Minibinder against rhamnose mutarotase: interface edits

Target, rhamnose mutarotase: MAPKRVCQIIRIKPDRLDEYVHLHANAWPGVLETLEQAHFKNYTIHHYAENNLLIAHFTYVGDDWEGDCQKIAENEETRRWWALTDGMQESLVEGATGSGGEKGWWVDLPEVFHFEGSR
Binder, starting sequence: SEEEELSELIEYLRELIDLVEEMIQELMEESGSGSEENRKLVRVLIFLMTILQTALFEVERELEEQ

Folding the sequences together gives this model.
């Protein structure tokens, strides 16, 4: 299966940015293990301060996206993590209730260019 | 037994985690949540939560190895 490249955005509450960065500097081991088991690679979050944007990017290399996302959502430590990070963020999705909600939480951005480059 | 002791520890850690989570959520929802005092307390509680989650992860792995 070809890798799936994912890019997502959300807003950060500016008064919670320092806590958000602090939390990620010592990310919880079960959260990281869950991402690994879901086949997420090169997970990076960037911050654009002028618009309070967080930009997440990663490559998914599994073969069952929906199933792997479900496993992430079922992980208890991940749900506790989301309870903190959701409270630090403001979703751009109308009516969203959190990372585990049916409407989603981050906005997925379509890819408009990819260059693999040589090995 | 060691398995019973580990299971009891897991239960206690989860209770502490629940309490700390509630404290963080209340502080993040308070009027004036951007105050320096509020931010310092939230940061301390996040550090504590990280310690508790790390401990829980290790104890759960030890129990699985039994």
């Amino acid at each position: 299966m070809a890798p799936k490249r994912v890019c997502q955005i959300i807003r950060i509450k500016p008064d919670r940015l320092d806590e958000y960065v602090h939390l990620h500097a010592n990310a919880w081991p079960g959260v990281l293990e869950t991402l690994e088991q879901a086949h997420f690679k090169n997970y990076t979050i960037h911050h654009y301060a002028e618009n309070n944007l967080l930009i997440a990017h990663f490559t998914y290399v599994g073969d069952d996206w929906e199933g792997d996302c479900q496993k992430i959502a079922e992980n208890e430590e991940t749900r506790r993590w989301w309870a903190l990070t959701d409270g630090m963020q403001e979703s751009l999705v109308e009516g969203a209730t959190g990372s585990g909600g049916e409407k989603g939480w981050w906005v997925d951005l379509p890819e408009v260019f990819h260059f693999e480059g040589s090995r | 037994s060691e398995e019973e002791e580990l299971s009891e520890l897991i239960e206690y850690l989860r209770e502490l985690i629940d309490l700390v989570e509630e404290m963080i959520q209340e502080l993040m929802e308070e009027s004036g949540s951007g105050s320096e005092e509020n931010r310092k307390l939230v940061r301390v509680l996040i550090f504590l939560m990280t310690i508790l989650q790390t401990a829980l992860f290790e104890v759960e792995r030890e129990l699985e190895e039994q």

The enzyme interconverts the two ring forms of the sugar L-rhamnose. The 66-residue binder was two helices joined by a short loop, and it lay across target helices and the target loop N26-W28. Binder helix 1 faced target E76, R80, L84 and M88: R14 paired with E76, D18 and E21 with R80, and I24 and M28 made nonpolar contacts. Binder helix 2 ran over target E19, H22 and L23 through V42, R43 and I46, then met W28 through M49, T50 and Q53, and P29, G30 and E33 through F57. Structures and binding effects here are all computed, and none has been tested at the bench. Each step edited the parent sequence, which was replaced only when a variant was predicted to bind better.

Step 1 was the R14->K, D18->Y, T54->E variant, predicted to be an impaired binder. K14 kept the salt bridge to target E76 and E54 stayed against target P29, but Y18 lost the salt bridge that D18 had made to target R80. Binder E21 also let go of R80. The likely reason is the lost negative charge beside R80, though the three edits were not separated.

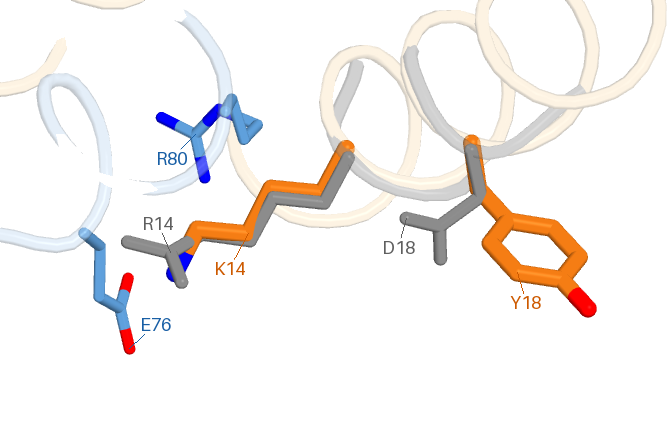
Close-up of R14->K and D18->Y near target E76 and R80, with old side chains in gray, new ones in orange and target residues in blue. Here and below, any dashes link polar atoms that lie close in one sampled model; the text follows the consensus of the predictions, so the two can differ.

Step 2 evaluated I46->L with Q53->E, which was predicted to help binding, and both edits were carried into the parent sequence. L46 kept to target E19 and exchanged H22 and L23 for M88. E53 stayed on target W28 and gained a salt bridge to R80, despite sitting near the like-charged E77. Binder D18 and E21 lost their own bridges to R80, so the charge pairing may simply have moved to helix 2. Which edit helped is unknown.

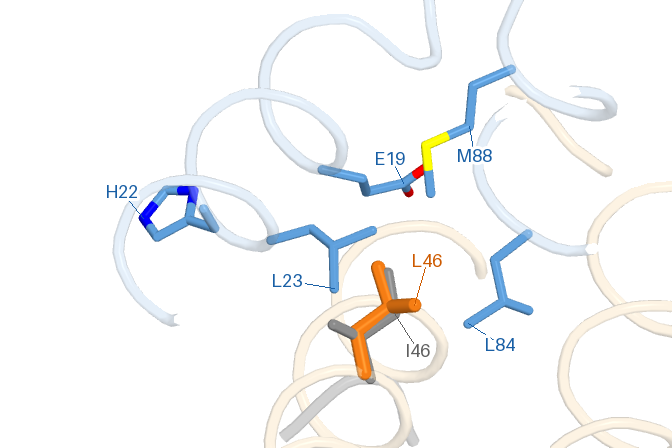
Close-up of I46->L with target E19, H22, L23, L84 and M88.

Step 3 tried M28->L and S33->P; relative to the parent sequence, predicted binding deteriorated. L28 held on to target R16 but lost M88, and P33 lost the backbone hydrogen bond that S33 had made to R16. Proline has no backbone N-H and is stiffer than serine, which may explain the second loss, but the edits came as a pair.

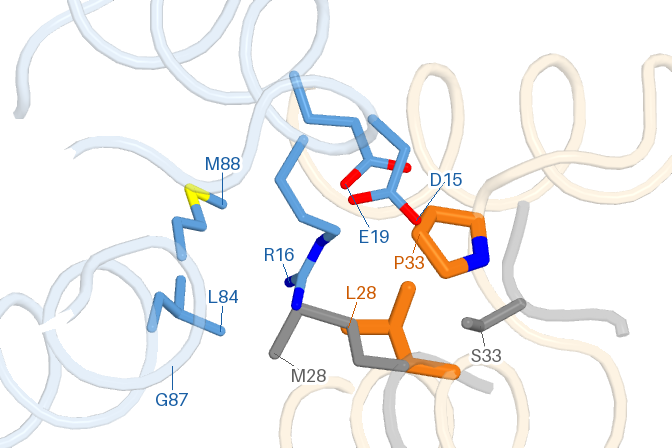
Close-up of M28->L and S33->P with target D15, R16, E19, L84, G87 and M88.

Step 4 was the M49->F, F57->H variant, a badly impaired binder by prediction. F49 stayed on target W28 and even added R80 and L84, while H57 kept P29 and E33 but lost G30. Binder F47 and T50 also lost their contacts with N26. Histidine is more polar than phenylalanine, which may suit the P29-G30 surface less well, but the new contacts of F49 show that more contact did not mean better predicted binding.

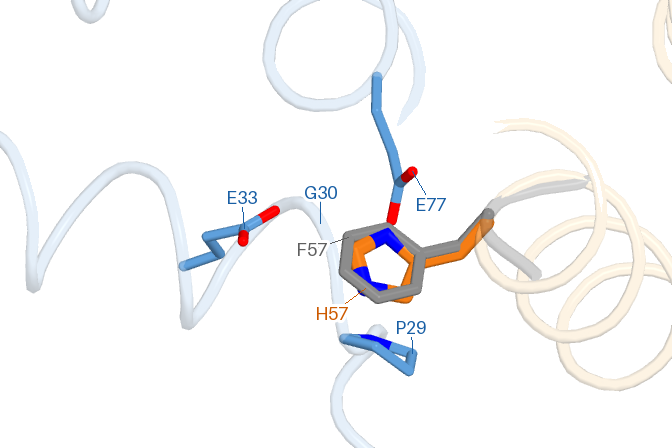
Close-up of F57->H with target P29, G30, E33 and E77.

Step 5 evaluated M49->R and F57->W, which was predicted to hurt binding severely. The modeling did not settle on a reliable placement for this variant, so there are no new contacts to read. In the parent sequence M49 lay on target W28 and F57 on P29, G30 and E33. Putting a charged arginine in place of a nonpolar methionine is a plausible cause, no more.

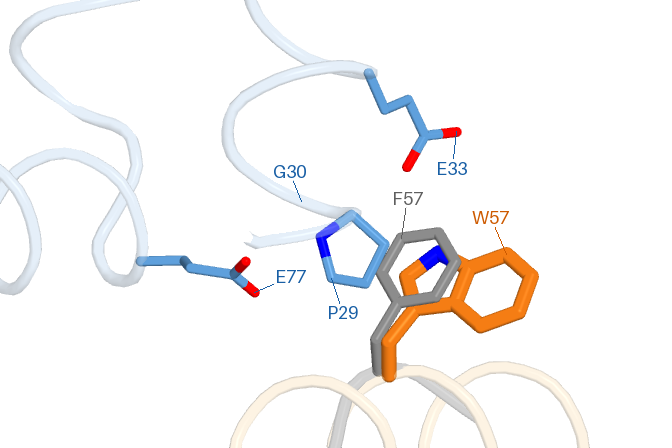
F57->W laid onto the earlier design's pose, with target P29, G30, E33 and E77.

Step 6 tried I24->M and V42->I; predicted binding deteriorated relative to the parent sequence. M24 still lay on target L84 and I42 still on E19. The losses were next door: binder Q25 dropped its hydrogen bond to the backbone of A83, and M28 left M88. Both edits kept a nonpolar side chain, so the contacts at the edited positions do not explain the result.

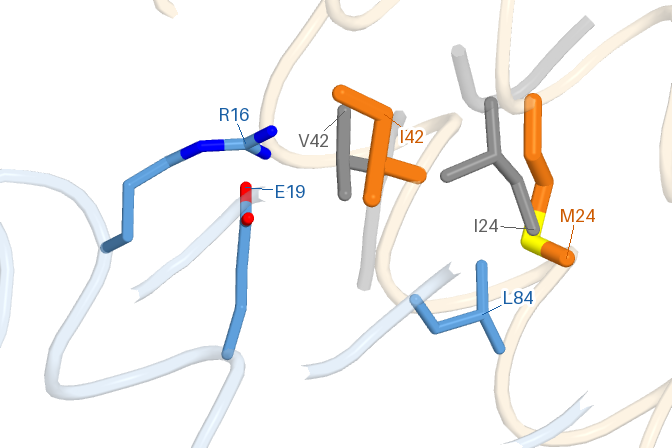
Close-up of V42->I and I24->M with target R16, E19 and L84.

Step 7 was the M28->E, L56->F variant, predicted to be a severely impaired binder. Again no dependable pose emerged. M28 had lain against target R16 and M88, while L56 had only grazed R80. Glutamate could in principle pair with R16, but its charge is a poor match for the nonpolar M88, which may have counted for more.

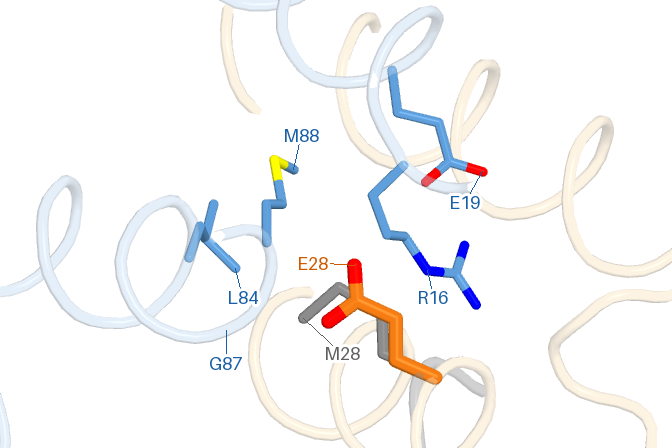
M28->E laid onto the earlier design's pose, with target R16, E19, L84, G87 and M88.

Step 8 evaluated M28->L, N38->D and E53->I, which was predicted to neither help nor hurt binding, and the parent sequence was kept. I53 stayed on target W28 and E77 but gave up the bridge to R80. Binder D18 and E21 took that bridge back. D38 lost the hydrogen bond N38 had made to R16, and T50 and F47 lost N26. The exchange of one R80 partner for others may account for the even result.

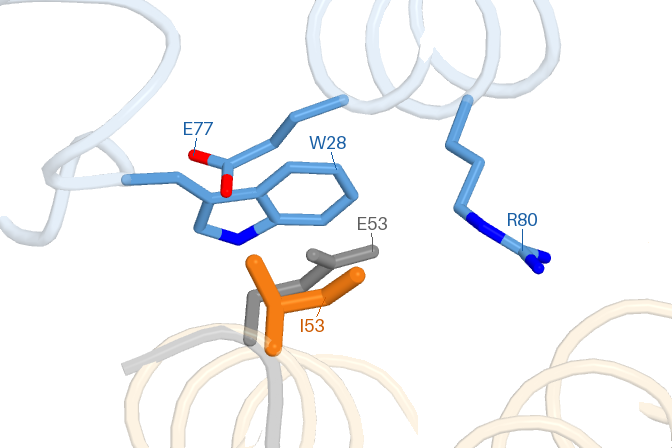
Close-up of E53->I with target W28, E77 and R80.

Step 9 tried E21->L, R43->K and R61->K; relative to the parent sequence, predicted binding improved, and all three edits were carried forward. L21 now lay on target R80, A83 and L84, where E21 had made only slight contact. K43 kept H22 and added a salt bridge to target D18 and a backbone hydrogen bond to H22. K61, like R61, had no steady contact. A nonpolar residue beside A83 and L84 is a reasonable explanation, as is the new charge pair; the step cannot say which mattered.

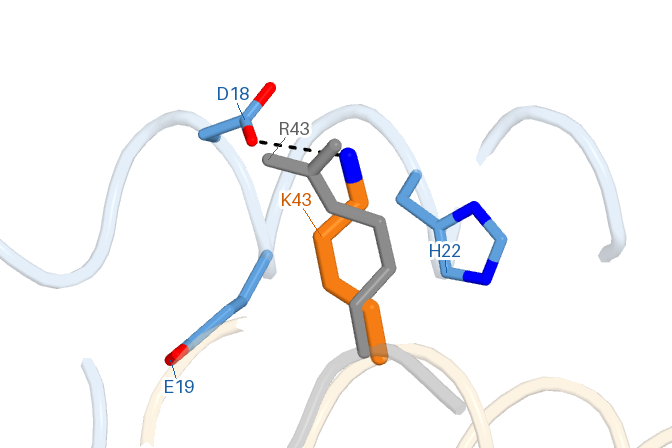
Close-up of R43->K with target D18, E19 and H22.

Step 10 was the M28->I, M49->Y, F57->Y variant, a badly impaired binder by prediction. Y57 kept every F57 contact and added a hydrogen bond to target E33, and Y49 kept W28 and added L84. Against that, I28 lost G87 and the backbone bond to R16, and binder T50 and F47 lost N26. Those losses may outweigh the gains, but the three edits cannot be told apart.

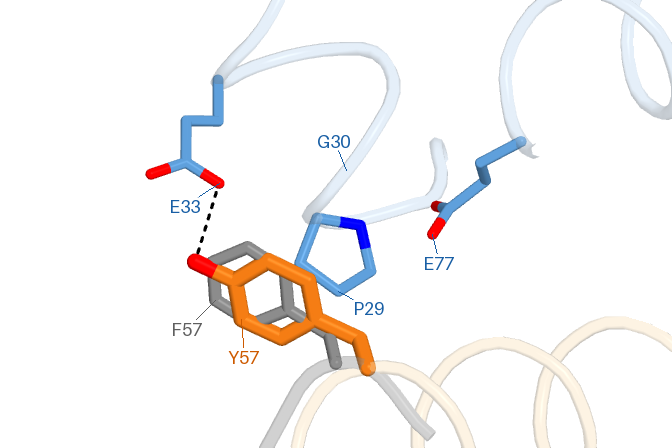
Close-up of F57->Y with target P29, G30, E33 and E77.

Step 11 evaluated V42->Q, L46->Y and T50->G, which was predicted to hurt binding. Q42 exchanged its contact with target E19 for a hydrogen bond to R16, and Y46 lost H22. G50 lost T50's hydrogen bonds to W28 and the N26 backbone. Glycine has no side chain to make them, which probably contributed.

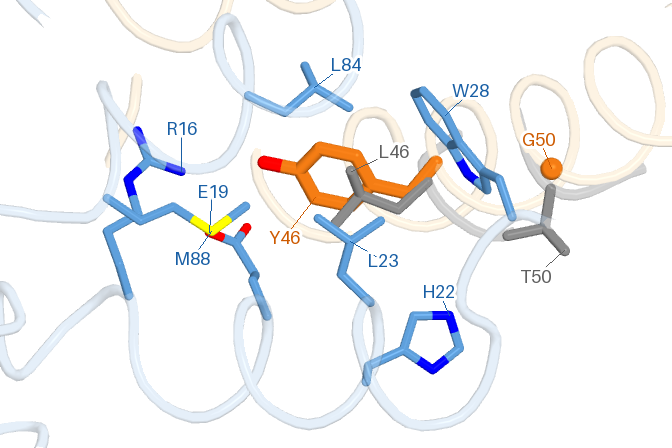
Close-up of L46->Y and T50->G with target R16, E19, H22, L23, W28, L84 and M88.

Step 12 tried M28->T, L46->V and T54->F; predicted binding deteriorated relative to the parent sequence. F54 reached more of the target loop, adding N26 and A27 to P29. Yet V46 kept only L84 of the four residues L46 had touched, and T28 was left with slight contact to R16. Smaller side chains at 28 and 46 may have covered too little of the target.

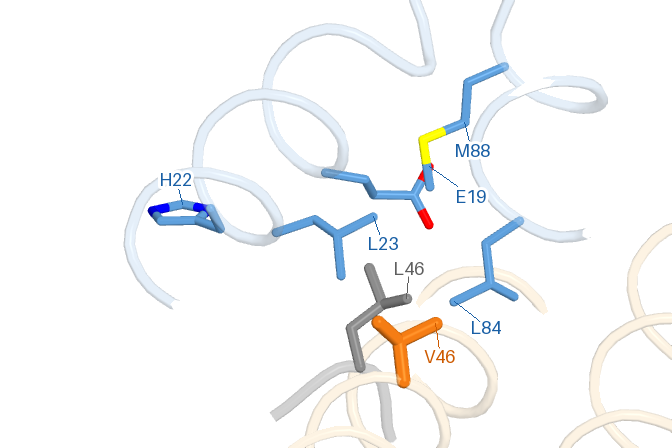
Close-up of L46->V with target E19, H22, L23, L84 and M88.

Step 13 was the D18->S, L46->Y variant, predicted to be an impaired binder. Y46 kept all of L46's target contacts and added L23, and D18 had made only slight contact with R80 beforehand. The losses fell on neighbors: binder M28 lost M88 and its backbone bond to R16, and L21 lost A83. The bulkier tyrosine may have disturbed them.

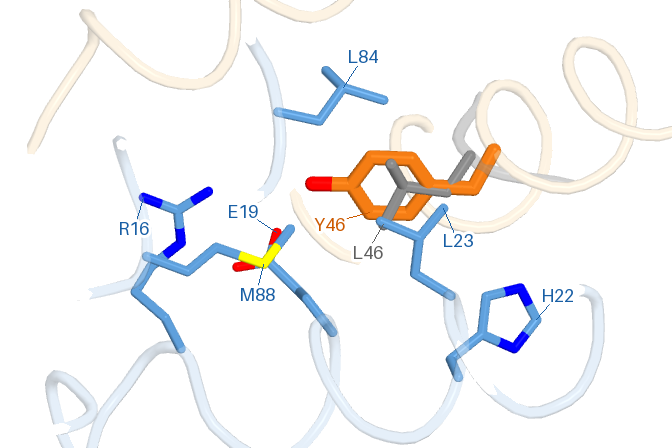
Close-up of L46->Y with target R16, E19, H22, L23, L84 and M88.

Step 14 evaluated L21->K, I24->L and L46->V, which was predicted to hurt binding severely. K21 kept only A83, losing R80 and L84, while L24 stayed on L84. V46 lost E19, L84 and M88, and K43 lost its bridge to target D18. A lysine facing the like-charged R80 is a likely part of the problem.

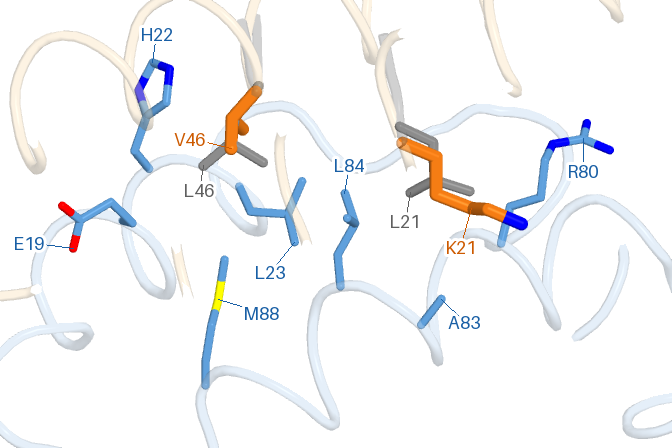
Close-up of L46->V and L21->K with target E19, H22, L23, R80, A83, L84 and M88.

Step 15 tried T50->A and F57->W; predicted binding was about unchanged, and the parent sequence stayed. A50 lost the hydrogen bonds to W28 and the N26 backbone. W57 kept P29, G30 and E33 and added a hydrogen bond to E33, which K61 also now bridged. The gains may have offset the losses.

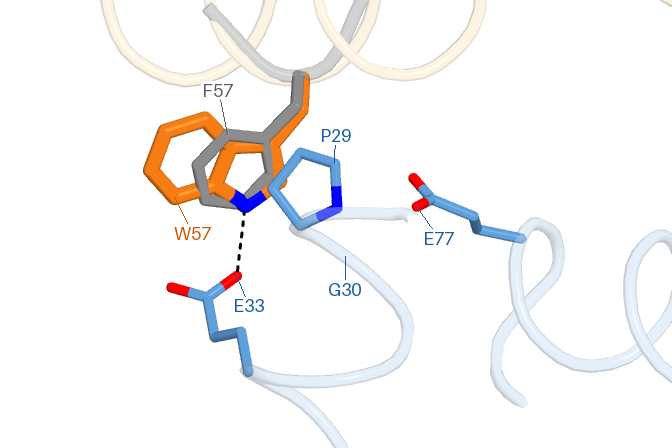
Close-up of F57->W with target P29, G30, E33 and E77.

Step 16 was the L21->A, E53->K, F57->V variant, a badly impaired binder by prediction, with no trustworthy pose. In the parent sequence these positions covered R80, A83 and L84; W28 and R80; and P29, G30 and E33. Two side chains shrank, and K53 put a positive charge where E53 had paired with R80; either could be responsible.

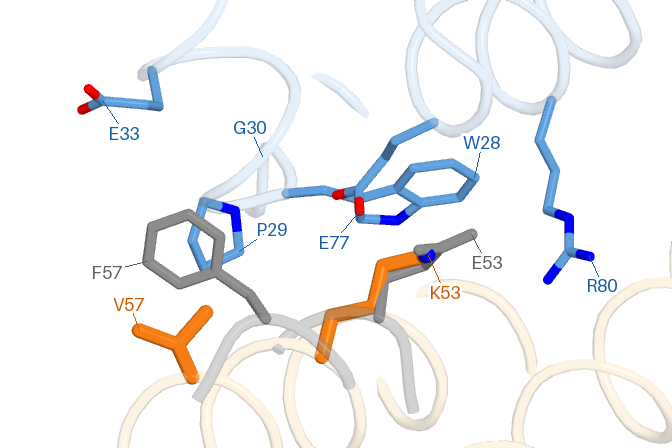
Close-up of E53->K and F57->V with target W28, P29, G30, E33, E77 and R80.

Step 17 evaluated L27->F, K43->R and F57->A, which was predicted to hurt binding. R43 kept H22 but lost the bridge to target D18 and the backbone bond to H22. A57 retained only a slight touch on P29, and F27 had no steady contact. Alanine's small size probably cost contact at 57, though its share is not isolated.

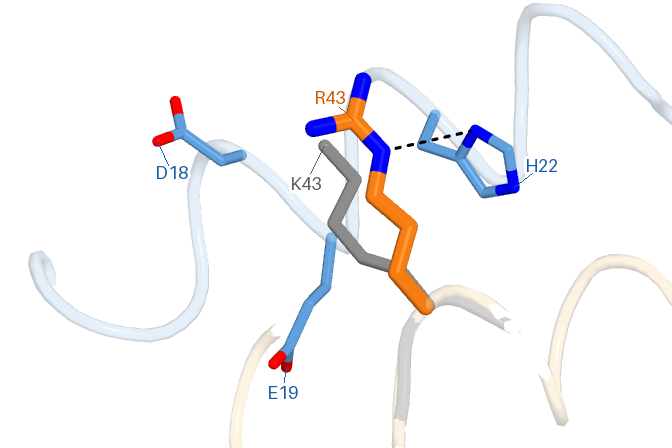
Close-up of K43->R with target D18, E19 and H22.

The best sequence overall was therefore the parent from step 9, carrying E21->L, R43->K, I46->L, Q53->E and R61->K, and it was predicted to bind better than the start.

Binder, final sequence: SEEEELSELIEYLRELIDLVLEMIQELMEESGSGSEENRKLVKVLLFLMTILETALFEVEKELEEQ

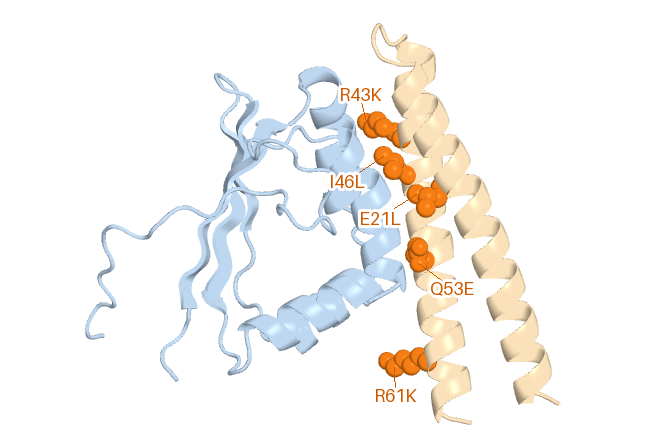
The whole final complex, target in pale blue and binder in pale orange, with side chains that differ from the start shown as orange spheres.

For this target, the predictions favor a nonpolar strip on binder helix 1 facing R80, A83, L84 and M88. Leucine suited position 21, and variants with lysine or alanine there did much worse. Methionine at 28 was never bettered; leucine there was in one even result, while variants with glutamate, isoleucine or threonine fell behind. On helix 2, leucine looked best at 46, where both valine and tyrosine appeared only in weaker variants. Position 49, against W28, is best left as methionine: phenylalanine, tyrosine and arginine all came with large predicted losses, though always beside an edit at 57. Position 57 wants a large aromatic on P29 and G30. Phenylalanine served well and tryptophan held even once, while variants with alanine, valine or histidine there lost ground. Lysine at 43 can pair with target D18, and glutamate at 53 with R80, although isoleucine at 53 also appeared in an even result. Positive charge facing R80 is best avoided. Most edits came in groups, so these remain leanings, not rules.